The target is the regulatory protein RecX from Xanthomonadales.

Target sequence: MKAEPTSGKPRRSAYAAAVALLAMREHSRMELEQKLGQRDYPADEIHQALDAMLEAGLLSDERAARARIVSGLRRGHGPARIRQSLQQAGLPADSSMTGDDDEAINWIEQARDVAERKFGTDAPVDYQEWARRARFLQSRGYDTPTIRKALPAVDSSG

Starting nanobody, numbered sequentially rather than by an antibody scheme: QVQLQESGGGLVQAGGSLRLSCAVSGSIRGILLADWYRQAPGKQRELVASLDDDGSTDYADSVKGRFTITRDNAKNTVYLQMNSLKPEDTAVYYCHAIVLLRGPPRRLGYYWGQGTQVTVSS

Backbone model:
């Protein structure tokens, strides 16, 4: 690898590098371990920095999990896709937004809202439109029972 | 009980500015996600701007650099500052929010405003 010339100053510490990453967004501990390891920081320096950041409240797996859940809600992702995102960050697949089970997501209501954001609140005019909406929700990671409960029935003008 | 009320729409000349407000009324613990959508006649509804509770934003390419979404947590109000308006910005603008409801049970609520018309004349 062809490195840029050094200025004669030491590179930033693992702690300073981690702070810069967290300024961009929340990270899990596992994400920071991986990114700092890829930058060739020694493992003991990484662990000491991350332990200090956990103690100071700068690093939080709970906040990282919440950020990934909120990002999934913004993007209209269903439970399977959000679980996958959490697992990729080394976070429990059953993470909640605050660690409080009272705030569990009702996936039928979420799927309904996602469909409304894409298609509006009007009922589908025919089955072809209903199926188009169902395929969209499937692509977002919702299962068939949830989709059938979330989408309004075809508008039967009478 | 939770309602979203938009205000601040109207008629404006091209190049002008408007500030839309979306007041969230009712018993909530906070706004988790707030969005502005717009819909022009004959077109599909489109996302304009999005803001989550940690301040992360997202904008449609057509409005980047011209529109800014912000909020005032003390007032439970979300704003869309629209600058350098163009005739193609003409639409009904809808506020959408995902909120944290007070319990019991504590859960998410999903709400739309009724919309406010923005008309940009050349």

Every structure and every verdict on binding here is predicted, and none has been measured.

Trial 1 makes S50I+Y110S in the nanobody. Ser50 in CDR2 hydrogen-bonds to RecX Arg74, while Tyr110 in CDR3 lies against RecX Glu109, Gln110 and Asp113 and hydrogen-bonds to that glutamine. The pair is expected to hurt, so the starting design remains the incumbent. The nanobody docks differently, with Ile50 against RecX Pro10 and Arg12 and Ser110 grazing RecX Ala23. Losing the ring or the hydrogen bonds may loosen the original arrangement.

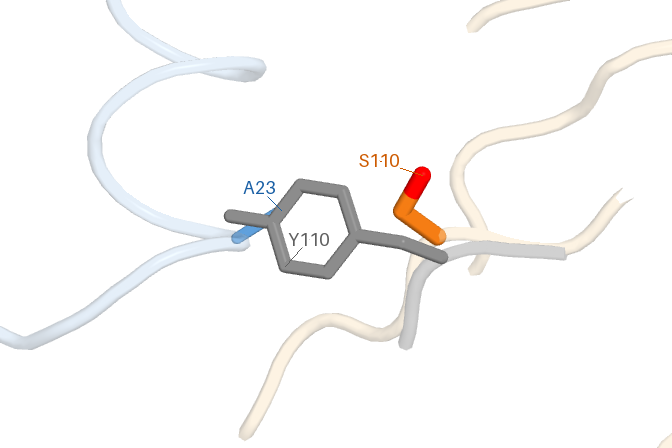
Y110S near RecX Ala23, the old binder superposed on the new pose, with the old side chain gray, the new orange and target residues blue. In every panel, a dashed line is a polar contact in that particular model; the text counts only contacts that most of the models share.

Trial 2, S56R+Y110K, changes the same tyrosine along with CDR2 Ser56, which has a backbone hydrogen bond with RecX Arg74. The predicted effect is strongly negative, and no reliable docking emerges. Lysine might seem suited to the acidic RecX helix, but a flexible chain probably cannot replace the flat face of a ring. The new arginine could also be responsible.

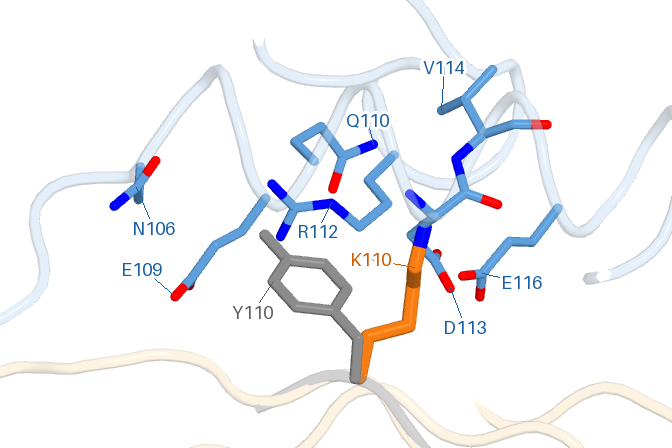
Y110K superposed on the earlier pose, near RecX Glu109, Gln110 and Asp113.

Trial 3 is L33I in CDR1, where leucine rests against RecX Arg74. It comes out ahead in the prediction and becomes the incumbent. Ile33 keeps that contact and also reaches RecX Val70 and Leu73, although nanobody Ser50 loses its hydrogen bond. Branching closer to the backbone seems to fit the nonpolar face of this helix better, without adding volume.

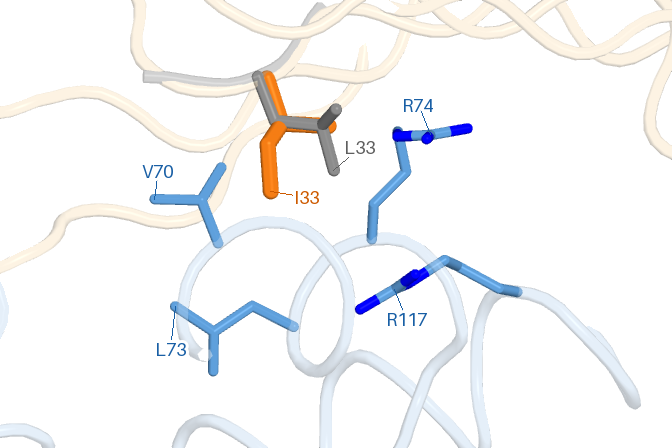
L33I with RecX Val70, Leu73, Arg74 and Arg117.

Trial 4 makes Y110L alone, replacing the ring that lies along RecX Glu109, Gln110 and Asp113. By the model, this variant is much less likely to bind, and it has no dependable placement. Hydrophobicity alone appears insufficient here, since leucine offers neither the broad aromatic surface nor the hydroxyl.

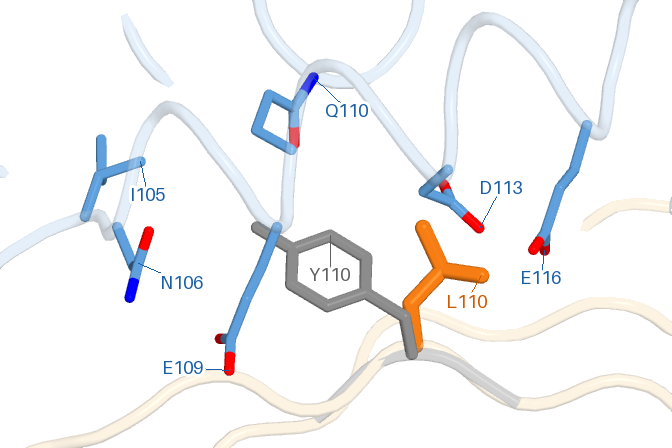
Y110L superposed on the earlier pose, beside RecX Glu109, Gln110 and Asp113.

Trial 5 combines H96Y+L108R in CDR3. His96 hydrogen-bonds to RecX Asp113 and sits against both it and RecX Arg117, while Leu108 touches RecX Met97. The combination is computed to be very unfavorable, and the pose is unresolved. A larger ring could disturb the polar contact, or a charge could be poorly tolerated beside methionine.

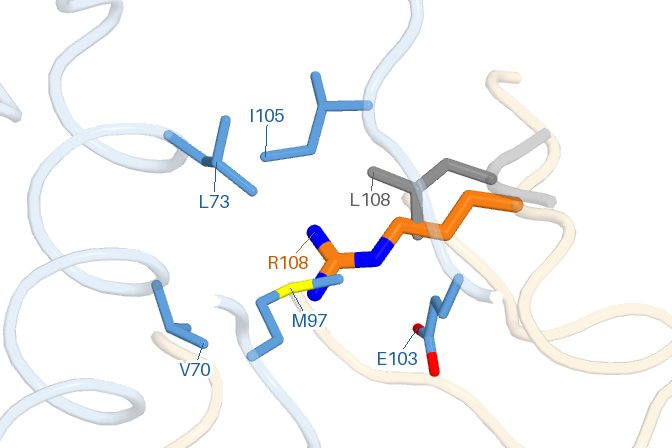
L108R superposed on the earlier pose, near RecX Leu73, Met97 and Ile105.

In trial 6, R29F+R107A removes the salt bridge from CDR1 Arg29 to RecX Glu103 and shortens CDR3 Arg107, which only brushes RecX Glu109. The variant falls far behind in the prediction, with no convincing complex. Removing positive charge near an acidic stretch of RecX is a plausible cause, but the substitutions cannot be judged separately.

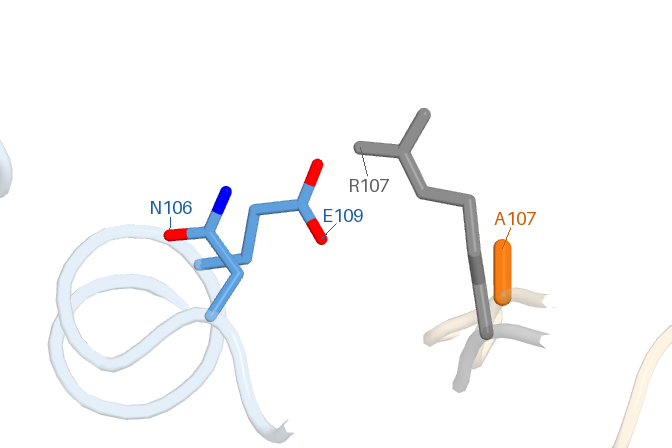
R107A superposed on the earlier pose, with RecX Asn106 and Glu109.

Trial 7, R107Y, changes only the arginine that skims RecX Glu109. It is expected to hurt badly, and the nanobody's position becomes uncertain. So slight a contact does not explain so large a loss, though tyrosine may alter how the loop sits.

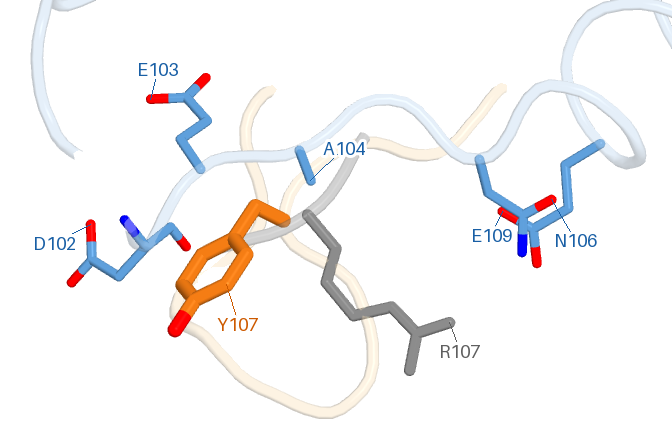
R107Y superposed on the earlier pose, near RecX Asp102, Glu103 and Glu109.

Trial 8 is L32P+Y110V. Leu32 in CDR1 nestles against RecX Val70 and Met97, and Tyr110 covers the helix around RecX Gln110. The predicted effect is sharply negative, with no trustworthy pose to inspect. Proline may distort CDR1, while valine lacks the reach and polar tip of tyrosine, and either could suffice.

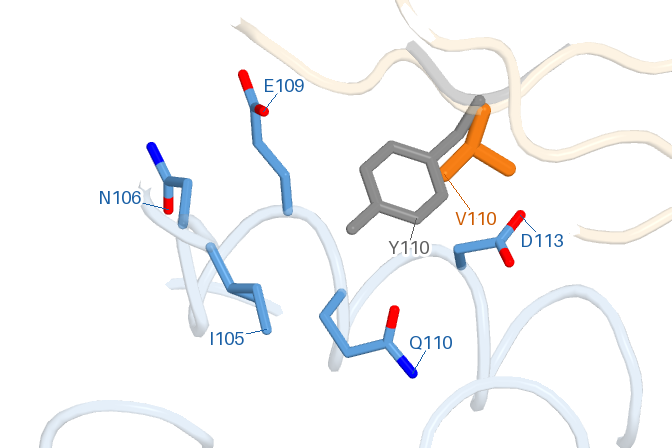
Y110V superposed on the earlier pose, facing RecX Glu109, Gln110 and Asp113.

Trial 9 brings I98T+L108F to CDR3. Ile98 lightly touches RecX Gln110, Asp113 and Arg117, and Leu108 meets RecX Met97. The model makes binding far less likely and settles on no clear arrangement. Threonine may remove nonpolar support for the loop, or phenylalanine may crowd the methionine.

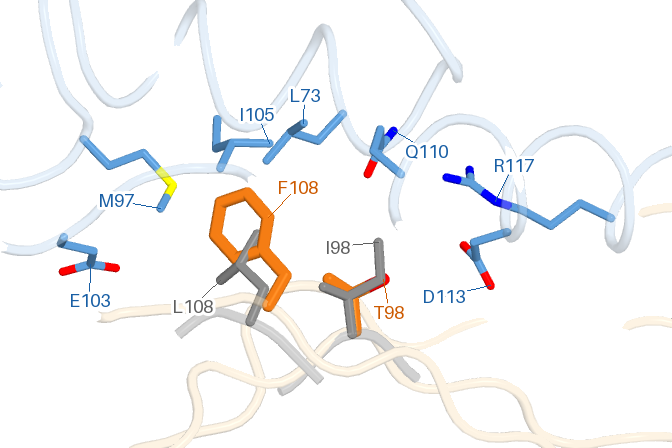
I98T+L108F superposed on the earlier pose, with RecX Met97, Gln110, Asp113 and Arg117.

Trial 10 makes S50G+D52I in CDR2. In the incumbent, Ser50 leans on RecX Arg74, and Asp52 forms a salt bridge with that arginine while touching RecX Val70. The pair is computed to be highly unfavorable. Ile52 still contacts both target residues but cannot pair with the charge, and Gly50 hardly reaches the arginine. The missing salt bridge is a likely cause, though glycine may contribute.

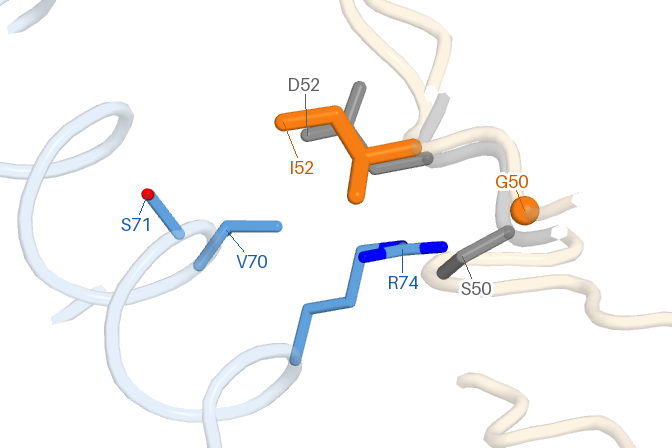
S50G+D52I with RecX Val70, Ser71 and Arg74.

Trial 11, L32W, enlarges the CDR1 residue lying against RecX Val70 and Met97. It comes out far behind in the prediction and cannot be placed with confidence. The indole is probably too bulky for a spot that accommodates leucine.

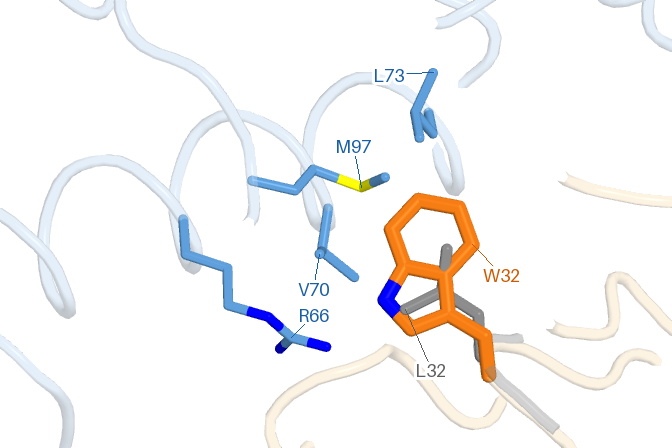
L32W superposed on the earlier pose, among RecX Arg66, Val70, Leu73 and Met97.

Trial 12 is D35W+L51T. Asp35 in CDR1 just reaches RecX Arg117, and Leu51 in CDR2 has no consistent target contact. The pair is expected to help, and both join L33I in the new incumbent. Trp35 lies against RecX Arg74 and Arg117, while Thr51 only grazes the former. Nanobody Ser50 regains its hydrogen bond to RecX Arg74 and nanobody Asp58 gains a salt bridge to RecX Arg75, although framework Trp112 no longer rests on RecX Glu116. An indole suits the flat, charged groups of arginines, which makes tryptophan the more obvious explanation, but threonine could help by adjusting CDR2.

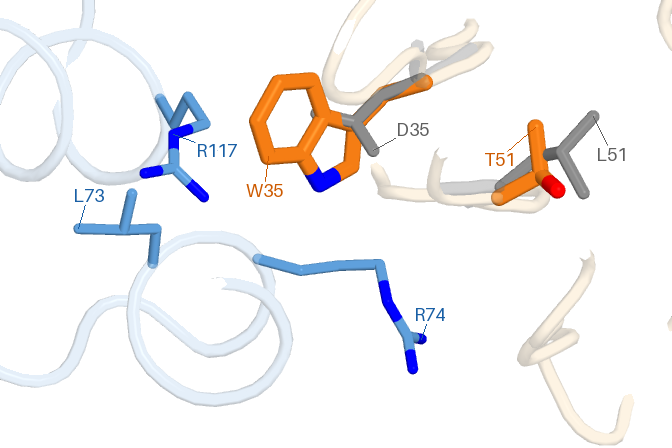
D35W+L51T with RecX Leu73, Arg74 and Arg117.

Trial 13, R107P+L108F, changes neighbors in CDR3 that respectively brush RecX Glu109 and contact RecX Met97. The predicted effect is heavily negative, leaving the docking undefined. Proline could constrain the loop awkwardly. Phenylalanine also appeared in trial 9, which raises suspicion about its bulk without isolating it.

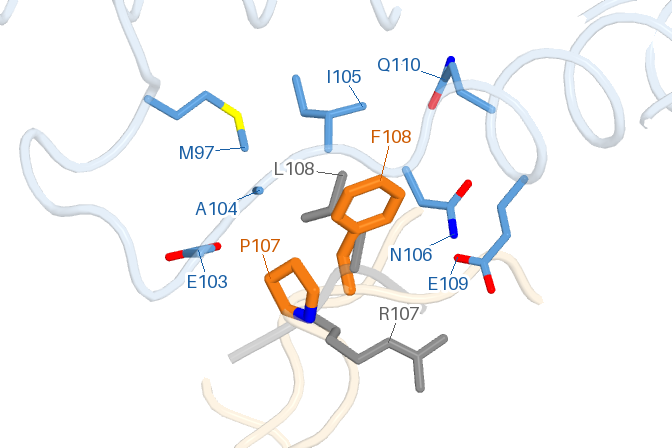
R107P+L108F superposed on the earlier pose, near RecX Met97, Ile105 and Glu109.

Trial 14 makes S56D+T57N at CDR2 positions that now only skim RecX Arg74. It comes out about level in the prediction, so the incumbent stays. Both new residues remain marginal to that arginine. Nanobody Asp52 adds packing against it, and nanobody Asp54 gains a salt bridge to RecX Arg66 and contact with RecX Ala67. These additions bring no clear predicted benefit, for reasons the contacts do not reveal.

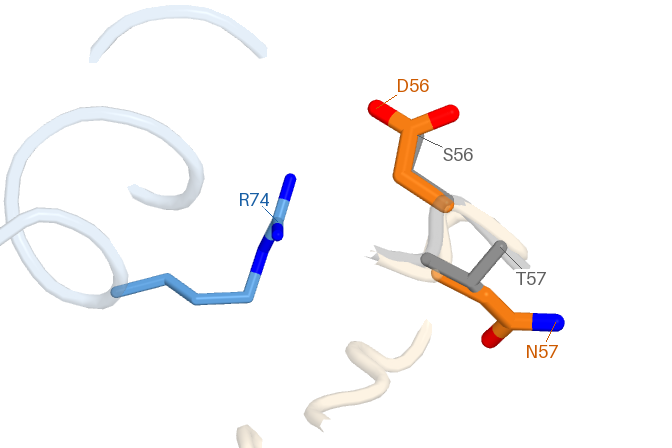
S56D+T57N beside RecX Arg74.

Trial 15 is D52F, replacing only the aspartate that touches RecX Val70 and pairs with RecX Arg74. It is computed to be very unfavorable, and no credible pose results. Together with trial 10, this suggests that the position needs a small, negatively charged group more than added hydrophobic surface.

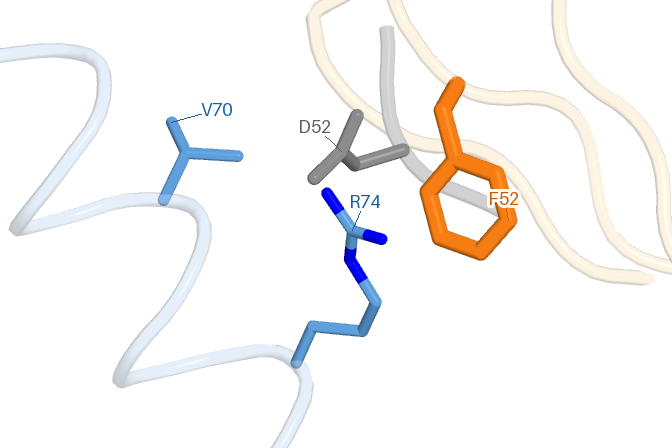
D52F with RecX Val70 and Arg74.

Trial 16 takes H96Y alone, at the histidine that hydrogen-bonds to RecX Asp113 and rests on RecX Arg117. Binding is much less likely by the model, and the geometry is uncertain. Tyrosine is probably too long to preserve the hydrogen bond. This substitution might therefore account for trial 5, leaving the effect of L108R unknown.

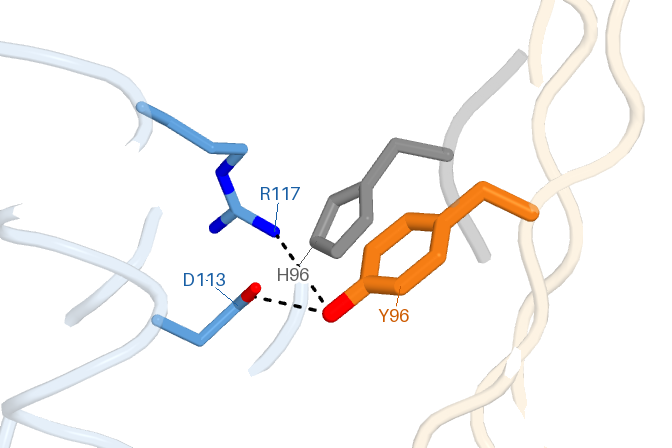
H96Y with RecX Asp113 and Arg117.

Trial 17 repeats Y110L on the present incumbent, where tyrosine still contacts RecX Glu109, Gln110 and Asp113. Again it is expected to hurt greatly, with no well-defined complex. The contacts gained in trial 12 apparently cannot compensate for losing this ring.

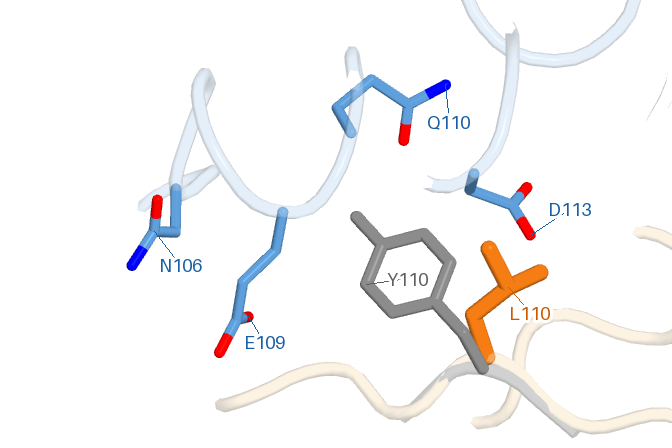
Y110L superposed on the earlier pose, near RecX Asn106, Glu109, Gln110 and Asp113.

Trial 18, R107Q, replaces the CDR3 arginine that grazes RecX Glu109. The predicted effect is about neutral, and the incumbent is kept. Gln107 makes only a glancing contact with RecX Asp102. Positive charge thus seems dispensable here, and the loss with tyrosine more likely reflects shape or loop conformation.

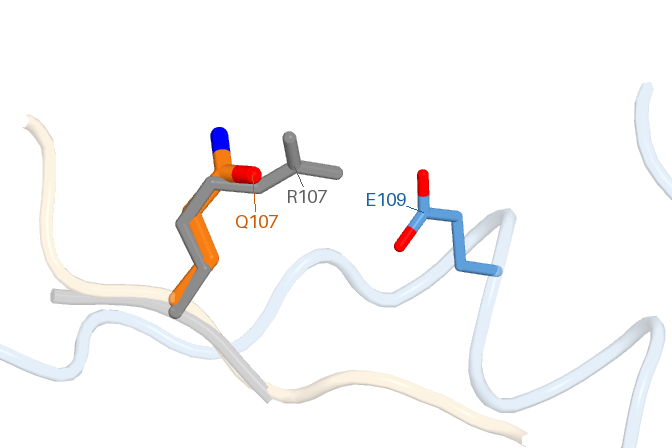
R107Q with RecX Glu109.

The best design is L33I+D35W+L51T, which comes out far ahead of the start in the prediction and has a confidently modelled interface.

Final sequence: QVQLQESGGGLVQAGGSLRLSCAVSGSIRGILIAWWYRQAPGKQRELVASTDDDGSTDYADSVKGRFTITRDNAKNTVYLQMNSLKPEDTAVYYCHAIVLLRGPPRRLGYYWGQGTQVTVSS

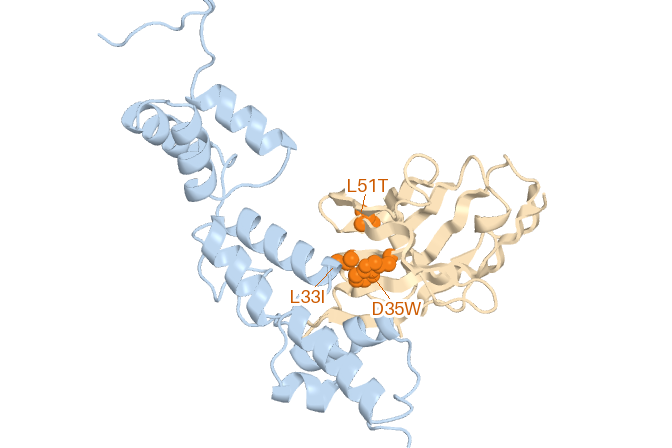
The final complex, with RecX pale blue, the nanobody pale orange and the side chains of L33I+D35W+L51T as orange spheres.

The predictions favor a binder that meets the RecX helix around Val70, Leu73 and Arg74 with both nonpolar and acidic side chains. On the nanobody, Leu32 and Ile33 supply compact aliphatic packing, and Trp35, introduced together with Thr51, spans RecX Arg74 and Arg117. Nanobody Asp52 pairs with RecX Arg74, supported by a hydrogen bond from nanobody Ser50. The binder's Asp53 pairs with RecX Arg66, and its Asp58 with RecX Arg74 and Arg75.

Along the other RecX helix, the favored nanobody residues are His96 against RecX Asp113 and Tyr110 across RecX Glu109, Gln110 and Asp113, with framework Tyr37 and Trp112 against RecX Arg117. The intervening target loop is met by nanobody Leu108 at RecX Met97 and by nanobody Arg29 and Arg106 around RecX Glu103, though their individual importance is not isolated. The polar replacements S56D+T57N and R107Q are tolerated without predicted gain. The predictions argue against replacing nanobody Tyr110, trading Asp52 for a hydrophobic residue, or putting bulky aromatics at binder positions 32, 96 and 107.